Substitutions in a minibinder against a bacterial DUF1579 domain-containing protein

A phenylalanine on one strand of the target, a bacterial DUF1579 domain-containing protein, offers its aromatic ring to a binder, right beside a lysine in the adjoining loop. The binder is a 74-residue miniprotein that faces this site mainly with two helices. All structures and binding effects described here are computed, and none has been measured.

Target sequence: MTKNENTSSMHMSRPQPDPALSRLEKLVGTWELKGRTLNSKEDNISGWSTFEWLPGEFFLQIRGEITFKGVRSQSVEIISYDPTSQAFPSNVYSDMSGNVLPYEWDVQGNIVTHWTKGAKYTGTLSEDGNTLDGGWRPDEGAEVTDGAAYDATMTRVQDRK

Starting binder sequence: GLRVEIRAPDASDHDFRQIRRRLEDALPHFARLAEAEGAGPDGPRQTADDINLLAFMLAFDFGATIDRRVVPEQ

In silico complex, binder last:
């Protein structure tokens, strides 16, 4: 193998992830989801997700599944950082269509929010980092229908083999 | 029966047909679940609410805005 200065220079000049991405680190791992629509006294939503840095750590991938009363959807989501807006835009790719679904995230302390047009998730991460408790709600002023909102708790699980 | 009004102004005709088909396929399933759960007179409302949540989830998957309304059966 021939070592040369061009290789070394290219390595030293590589861009690094924006430090703001470190705010997402507390979400990394595998989670089990349990939830319910607001009109239900029992859990009727279940799922799982794995939050994982892609190589290079510029992007956080979320791979997961949600099931509502036997109707299942699987998806991948890719979160990035936009320094112009100081936001974390993301795109969702699901097994339901070929469309790319835009979302946006923010994490401030233990408060986790993410949203799309018309709806917002707000959750609170426990002090030990193992429980994220929150829910989805329509935006203020939006026309609200019964059952359009749900609560969900994510609980960190041990990684699979 | 039940009727759910769906509008997806930004969806292609293909995506809109898939949304409607999936909701129509789910309707009898949710109705049977409400009966099995003993919802009684609340069964139709519970079924409509479940369809509305599914429509919300499908709008996420299609990247479209769905105006979901429950319209009571006359």
């Amino acid at each position: 193998m021939t070592k040369n200065e061009n290789t070394s220079s290219m390595h030293m000049s590589r861009p690094q992830p924006d430090p703001a991405l470190s705010r997402l680190e507390k979400l990394v791992g595998t989670w089990e989801l349990k939830g319910r629509t607001l009109n239900s006294k029992e859990d009727n939503i279940s799922g799982w997700s794995t939050f994982e840095w892609l190589p290079g750590e510029f992007f956080l991938q979320i791979r997961g599944e949600i099931t509502f009363k036997g109707v299942r959807s699987q998806s991948v989501e890719i979160i990035s950082y936009d320094p112009t807006s100081q936001a974390f835009p993301s795109n969702v790719y699901s097994d339901m269509s070929g469309n790319v679904l835009p979302y946006e995230w923010d994490v401030q302390g233990n408060i986790v929010t993410h949203w799309t047009k018309g709806a917002k998730y707000t959750g609170t991460l426990s002090e030990d980092g193992n429980t994220l408790d929150g829910g989805w709600r329509p935006d203020e002023g939006a026309e609200v229908t019964d059952g359009a909102a749900y609560d969900a708790t994510m609980t960190r699980v041990q990684d699979r083999k | 029966g039940l009727r759910v009004e769906i509008r997806a102004p930004d969806a292609s005709d293909h995506d809109f047909r898939q949304i409607r088909r999936r909701l129509e396929d789910a309707l009898p399933h949710f109705a049977r679940l409400a009966e099995a759960e003993g919802a009684g007179p609340d069964g139709p409302r519970q079924t409509a609410d479940d369809i509305n949540l599914l429509a919300f989830m499908l709008a996420f998957d299609f990247g479209a805005t769905i105006d979901r309304r429950v319209v009571p059966e006359q």

Each variant is made from the template, meaning the best design so far, and is compared with it. The starting binder is the first template.

1. The first variant has tyrosine in place of Phe56, a residue of the binder's second helix that rests against target Ala119. Would it be expected to bind less well than the template? Yes, weaker binding is predicted, and the template stays. The variant cannot be placed on the target with confidence, so its contacts are unknown. Tyrosine adds only a hydroxyl, which may be hard to accommodate against a nonpolar surface.

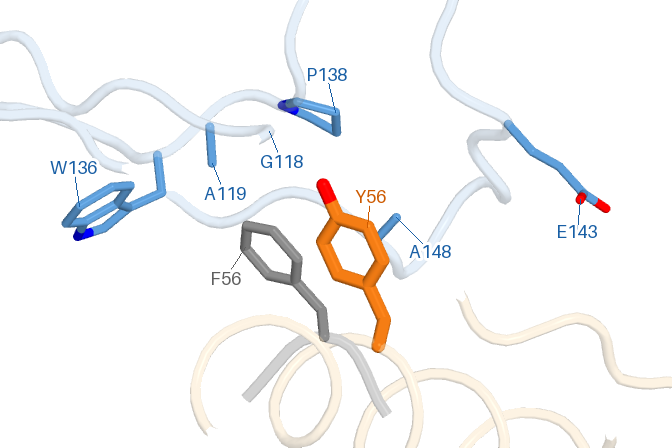
Tyrosine (orange) in place of binder Phe56 (gray), with target residues including Ala119, Trp136 and Pro138 in blue. Only one of the repeated predictions is pictured each time, with dashes for its possible hydrogen bonds; the description keeps to bonds found in a majority of the models.

2. Serine in place of Asp50 is combined with aspartate in place of Phe56, both in the second helix. Binder Asp50 touches target Phe68 and forms a salt bridge with Lys69, while Phe56 meets target Ala119. Is predicted binding increased, decreased or unchanged? Greatly decreased, and neither substitution is kept. No reliable arrangement of the complex emerges. Losing the salt bridge and putting a charge where a ring lay could both be costly, but their shares cannot be separated.

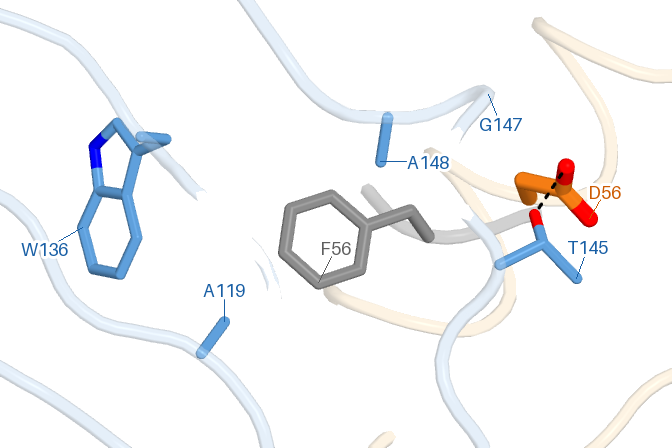
Aspartate in place of binder Phe56, with target Ala119, Trp136 and Ala148 among the residues drawn.

3. Arg45, in the binder's second helix, forms a salt bridge with target Asp146. Is the binder improved by phenylalanine in place of Arg45? It appears not; modelled binding worsens sharply, so arginine stays. How this variant would sit on the target is uncertain. An uncharged ring cannot make a salt bridge, which is a plausible reason for the loss.

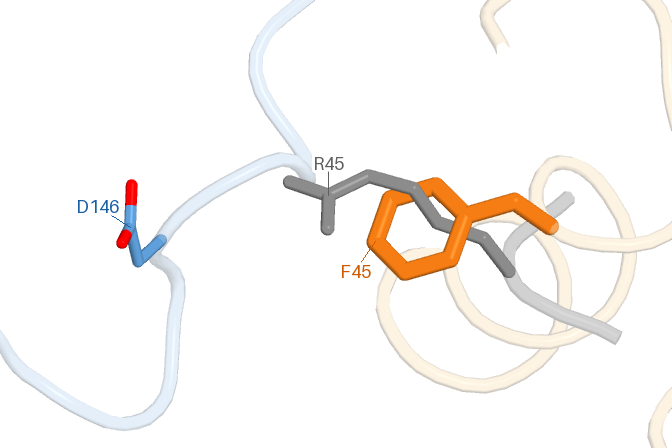
Phenylalanine in place of binder Arg45, shown with target Asp146.

4. One turn along the same helix, binder Asp49 makes a hydrogen bond to target Asn39. Is expected binding up, down or flat with glycine in place of Asp49? Down, and the template is unchanged. The new contacts cannot be read with confidence. Glycine has no side chain to make the bond and also tends to loosen helices, so either effect may contribute.

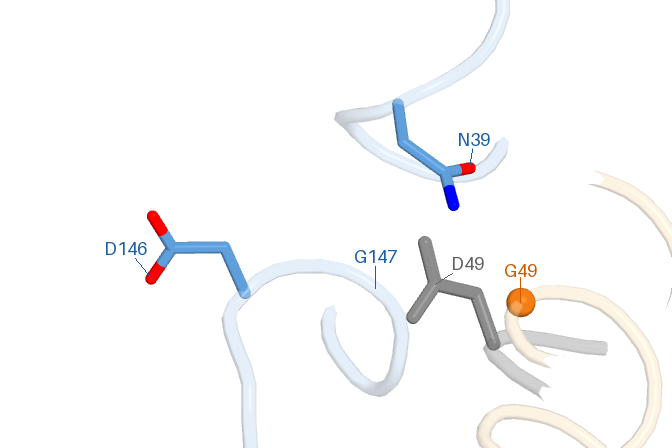
Glycine in place of binder Asp49, shown with target Asn39, Asp146 and Gly147.

5. This variant has tyrosine in place of Arg45, the binder's salt-bridge partner for target Asp146. Would weaker binding be expected than for the template? Yes, much weaker binding is predicted, and arginine is retained. There is no dependable picture of the bound variant. Tyrosine can donate a hydrogen bond, yet it falls far short as phenylalanine does, suggesting that the position needs arginine's charge or flexible reach.

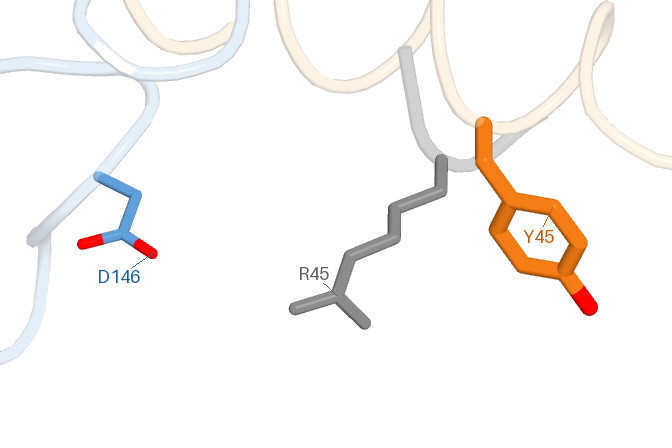
Tyrosine in place of binder Arg45, shown with target Asp146.

6. His29, in the binder's first helix, forms a hydrogen bond with the backbone of target Lys69. Does aspartate in place of His29 leave computed binding increased, decreased or unchanged? Decreased by a large margin, so histidine stays. The variant's position on the target is unresolved. Aspartate is shorter and normally cannot donate a hydrogen bond, so it may be unable to reproduce the backbone contact.

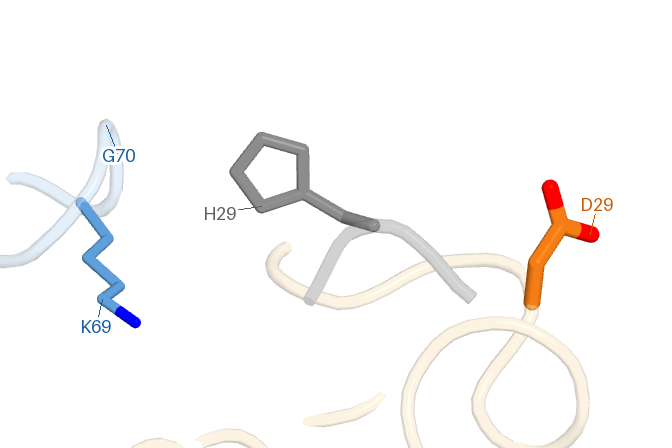
Aspartate in place of binder His29, with the variant laid onto the template's pose beside target Lys69 and Gly70.

7. Asparagine in place of Arg22 comes with methionine in place of Asp50. Binder Arg22, in the first helix, lies against target Met96, and Asp50 touches target Phe68 and pairs with Lys69. Is the binder improved? It appears not; predicted binding worsens, and both substitutions are dropped. The complex is too uncertain to describe. Asparagine may be too short to cover Met96, and methionine gives up the salt bridge, but neither is tested alone.

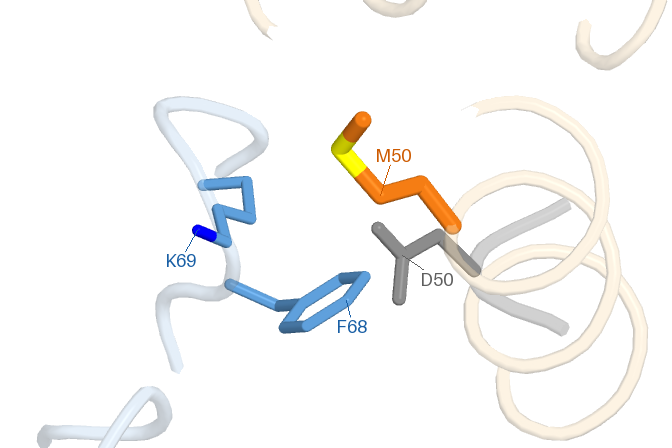
Methionine in place of binder Asp50, shown with target Phe68 and Lys69.

8. Asp15, in the binder's first helix, is hydrogen-bonded to Asn99 in a target loop. Up, down or flat: modelled binding with alanine in place of Asp15? Down, so aspartate remains. No trustworthy binding geometry is found. A methyl group cannot accept a hydrogen bond, and the missing link to Asn99 is a likely cause.

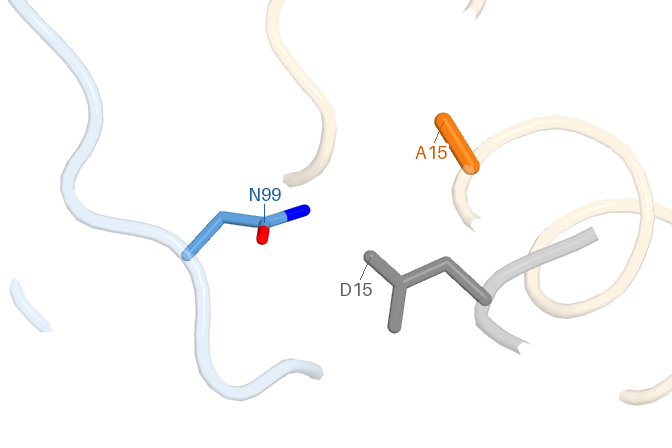
Alanine in place of binder Asp15, shown with target Asn99.

9. Phe60, in the binder's second helix, nestles against target Thr116, Ala119 and Trp136. Would a variant with arginine in place of Phe60 be expected to bind less well than the template? No; better binding is predicted, and this variant becomes the template. Arg60 still touches Ala119 and Trp136 and adds a hydrogen bond to target Tyr150. Elsewhere, binder Phe56 reaches Trp136, and binder Leu53 gains contact with target Ile45 and a backbone-to-backbone hydrogen bond with Gly147. Arginine probably suits this spot because its hydrocarbon stem preserves packing while its tip finds a polar partner.

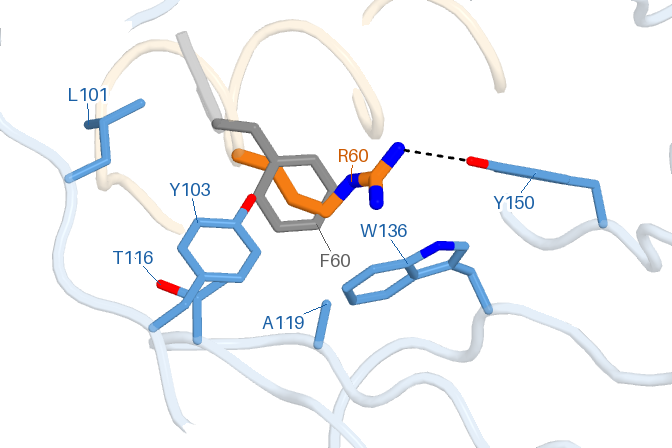
Arginine in place of binder Phe60, with target residues including Thr116, Ala119, Trp136 and Tyr150.

10. The second helix now takes tryptophan in place of Asp50 and alanine in place of Leu53. Binder Asp50 touches target Phe68 and bridges to Lys69. Leu53 contacts target Thr37, Ile45, Phe68 and Tyr150, and its backbone bonds to that of Gly147. Is predicted binding increased, decreased or unchanged? Greatly increased, and both substitutions enter the template. Trp50 lies against Phe68 and Lys69, while Ala53 touches only Phe68. Binder Glu37 takes over the salt bridge to Lys69, binder Asn52 bonds to the backbone of target Asp146, and Phe56 reaches target Ala149, although binder Asp61 loses its hydrogen bond to target Ser73. A broad ring and a small neighbor one turn away may let the helix seat better, but the credit belongs to the pair.

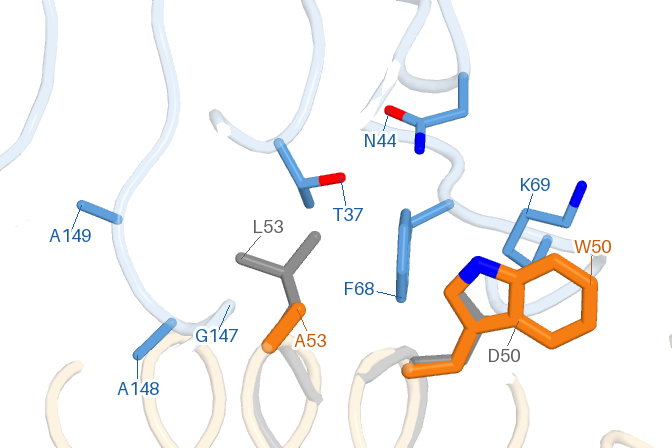
Tryptophan in place of binder Asp50 and alanine in place of Leu53, with target residues including Thr37, Phe68 and Lys69.

11. Histidine in place of Arg22 accompanies aspartate in place of Trp50. Binder Arg22 leans on target Met96 and bonds to its backbone, and Trp50 covers target Phe68 and Lys69. Is the binder improved? It appears not; computed binding worsens, and the template stands. His22 keeps both kinds of contact with Met96, and Asp50 touches Phe68 and restores its salt bridge to Lys69. Binder Leu58 gains contact with Met96, and Arg60 a backbone hydrogen bond with target Tyr103. However, binder Phe30 and Glu37 lose their contacts with Lys69, and Asn52 its bond to target Asp146. Aspartate may merely displace Glu37 while giving up tryptophan's broad surface, though a cost from histidine cannot be excluded.

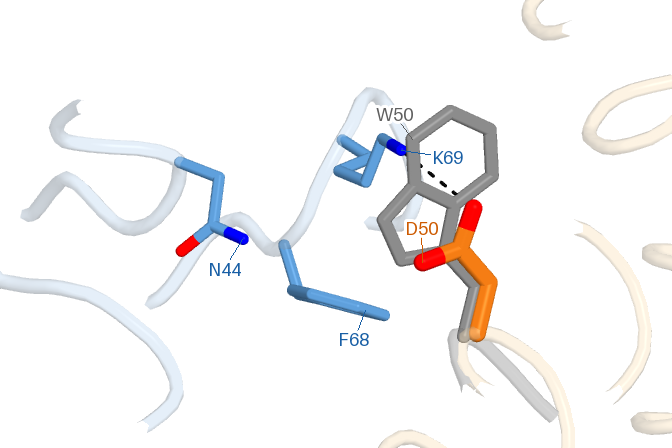
Aspartate in place of binder Trp50, shown with target Asn44, Phe68 and Lys69.

12. This variant has glutamate in place of Phe30 and methionine in place of Phe62. Binder Phe30, in the first helix, sits against target Phe68, Lys69 and Val71. Phe62, in the second, touches target Met96 and Ser97 and has a backbone hydrogen bond with Asn99. Is expected binding up, down or flat? Far down, and neither substitution is carried forward. The variant cannot be reliably positioned. A charge beside Phe68 and Val71 is probably unfavorable, and methionine lacks a ring's flat face, so either or both could be responsible.

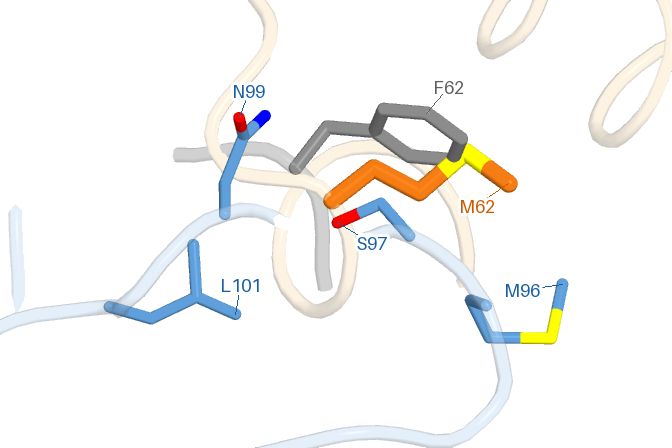
Methionine in place of binder Phe62, shown with target Met96, Ser97, Asn99 and Leu101.

13. Asp67, in the binder's second strand, has no lasting contact with the target in the template. Would weaker binding be expected with valine in place of Asp67? Yes, much weaker binding is predicted, and the template is kept. Val67 makes no lasting contact either, and binder Asn52 loses its hydrogen bond to the backbone of target Asp146. The contacts do not explain so large a drop.

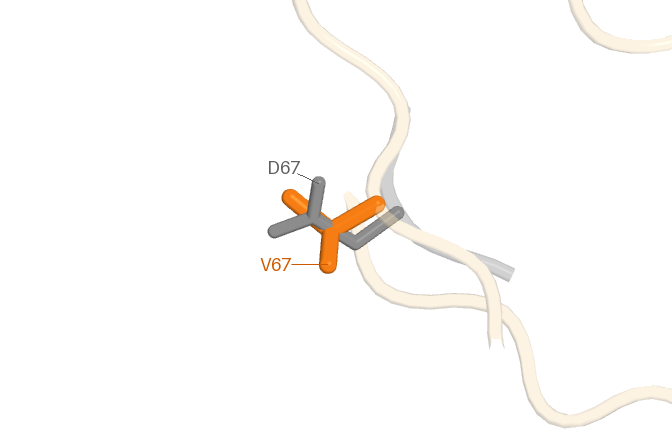
Valine in place of binder Asp67, with no target residue close enough to be drawn.

14. Valine in place of Asp67 is now joined by valine in place of Arg68, its neighbor on the binder's strand. Asp67 has no steady target partner, and Arg68 only grazes target Asp146 and Ala148. Is modelled binding increased, decreased or unchanged? Increased, and both valines pass into the template. Val67 touches target Glu143, and Val68 makes a backbone hydrogen bond with target Thr145. Binder Arg7 gains a salt bridge to Glu143, Asn52 trades its bond to Asp146 for contact with Thr145, and Arg60 loses contact with target Thr116. Comparison with variant 13 shows that Val68 makes the difference when Val67 is present, although it is never tested alone. Valine favors extended backbones, so the pair may align the strand with this target loop.

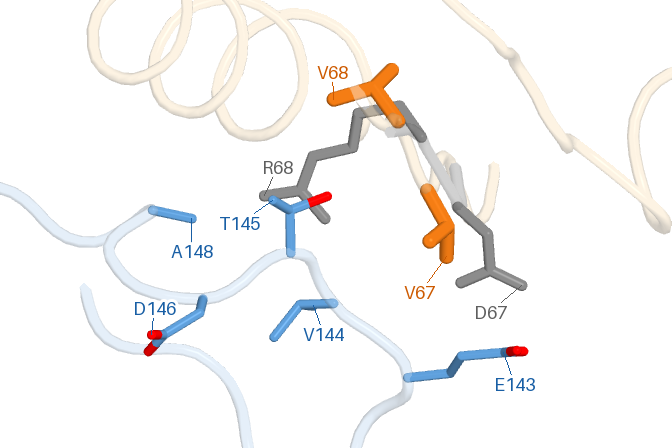
Valines in place of binder Asp67 and Arg68, with target residues including Glu143, Thr145 and Asp146.

15. Phenylalanine in place of Arg22 is paired with leucine in place of Gly63. Binder Arg22 contacts target Met96 and bonds to its backbone, while Gly63, in the loop after the second helix, just brushes target Leu101. Is the binder improved? It appears not; predicted binding worsens greatly, and the template stays. Phe22 touches target Val71 and Met96 without the hydrogen bond, and Leu63 finds no stable partner. Binder Asp61 and Phe62 lose their hydrogen bonds to target Ser94 and Asn99, respectively. Leucine may distort a turn that needs glycine, but its effect cannot be separated from that of phenylalanine.

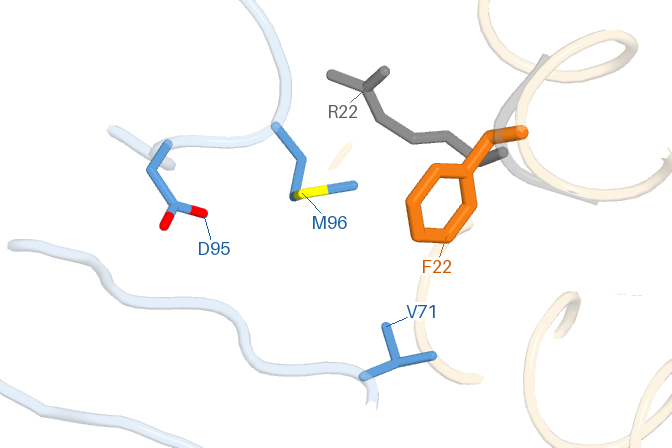
Phenylalanine in place of binder Arg22, shown with target Val71, Asp95 and Met96.

16. The second helix takes leucine in place of Ala53 and histidine in place of Asp61. Binder Ala53 touches target Phe68. Asp61 lies against target Ser94 and Met96, with a hydrogen bond to Ser94 and a backbone one with Ser97. Up, down or flat: computed binding after these substitutions? Far down, and neither is kept. Leu53 reaches target Thr37, Ile45, Phe68 and Tyr150, and His61 retains aspartate's contacts. Yet binder Leu54, Phe56 and Met57 lose touch with target Val71, Ala149 and Ile45, respectively. Extra bulk at either position may prop the helix away from the surface, so that one residue gains contacts at its neighbors' expense.

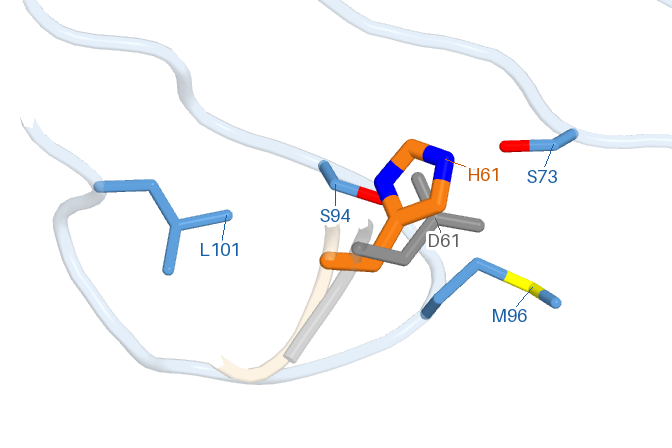
Histidine in place of binder Asp61, shown with target Ser73, Ser94, Met96 and Leu101.

The best design overall is variant 14, which carries Trp50, Ala53, Arg60, Val67 and Val68. It is predicted to bind far better than the starting binder, and its interface is modelled with confidence.

Final binder sequence: GLRVEIRAPDASDHDFRQIRRRLEDALPHFARLAEAEGAGPDGPRQTADWINALAFMLARDFGATIVVRVVPEQ

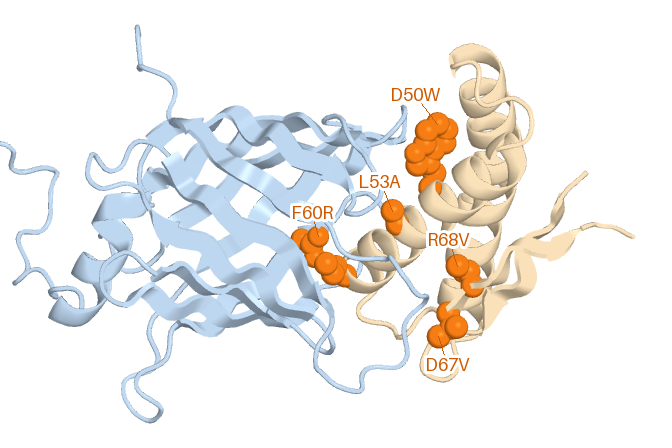
The whole final complex, with the target in pale blue, the binder in pale orange and the side chains that differ from the start as orange spheres.

The predictions favor a binder that covers target Phe68, Lys69 and Val71 with nonpolar side chains, supplied here by Phe30, Leu33, Trp50, Leu54 and Met57, while binder Glu37 pairs with the lysine's charge. A large ring at binder position 50 is favored together with a small residue at 53. Beside target Trp136 and Tyr150, the preferred residues are phenylalanine at 56 and arginine, which can both pack and hydrogen-bond, at 60.

Around this core, the predictions favor keeping binder Asp15 for target Asn99, His29 for the backbone of target Lys69, and Arg22, Asp61 and Phe62 around target Met96, although those three are changed only in paired substitutions. Binder Arg45 and Asp49 are preferred in the starting design, even though neither has a steady contact in the final one. Valines at binder positions 67 and 68 together suit the target loop bearing Glu143 and Thr145.

The predictions argue against tyrosine at binder position 56, aromatic rings at 45, glycine at 49, aspartate at 29, alanine at 15, and valine at 67 without its partner at 68. Less directly, the paired substitutions caution against acidic residues at 30 or 56 and added bulk at 53, 61 or 63.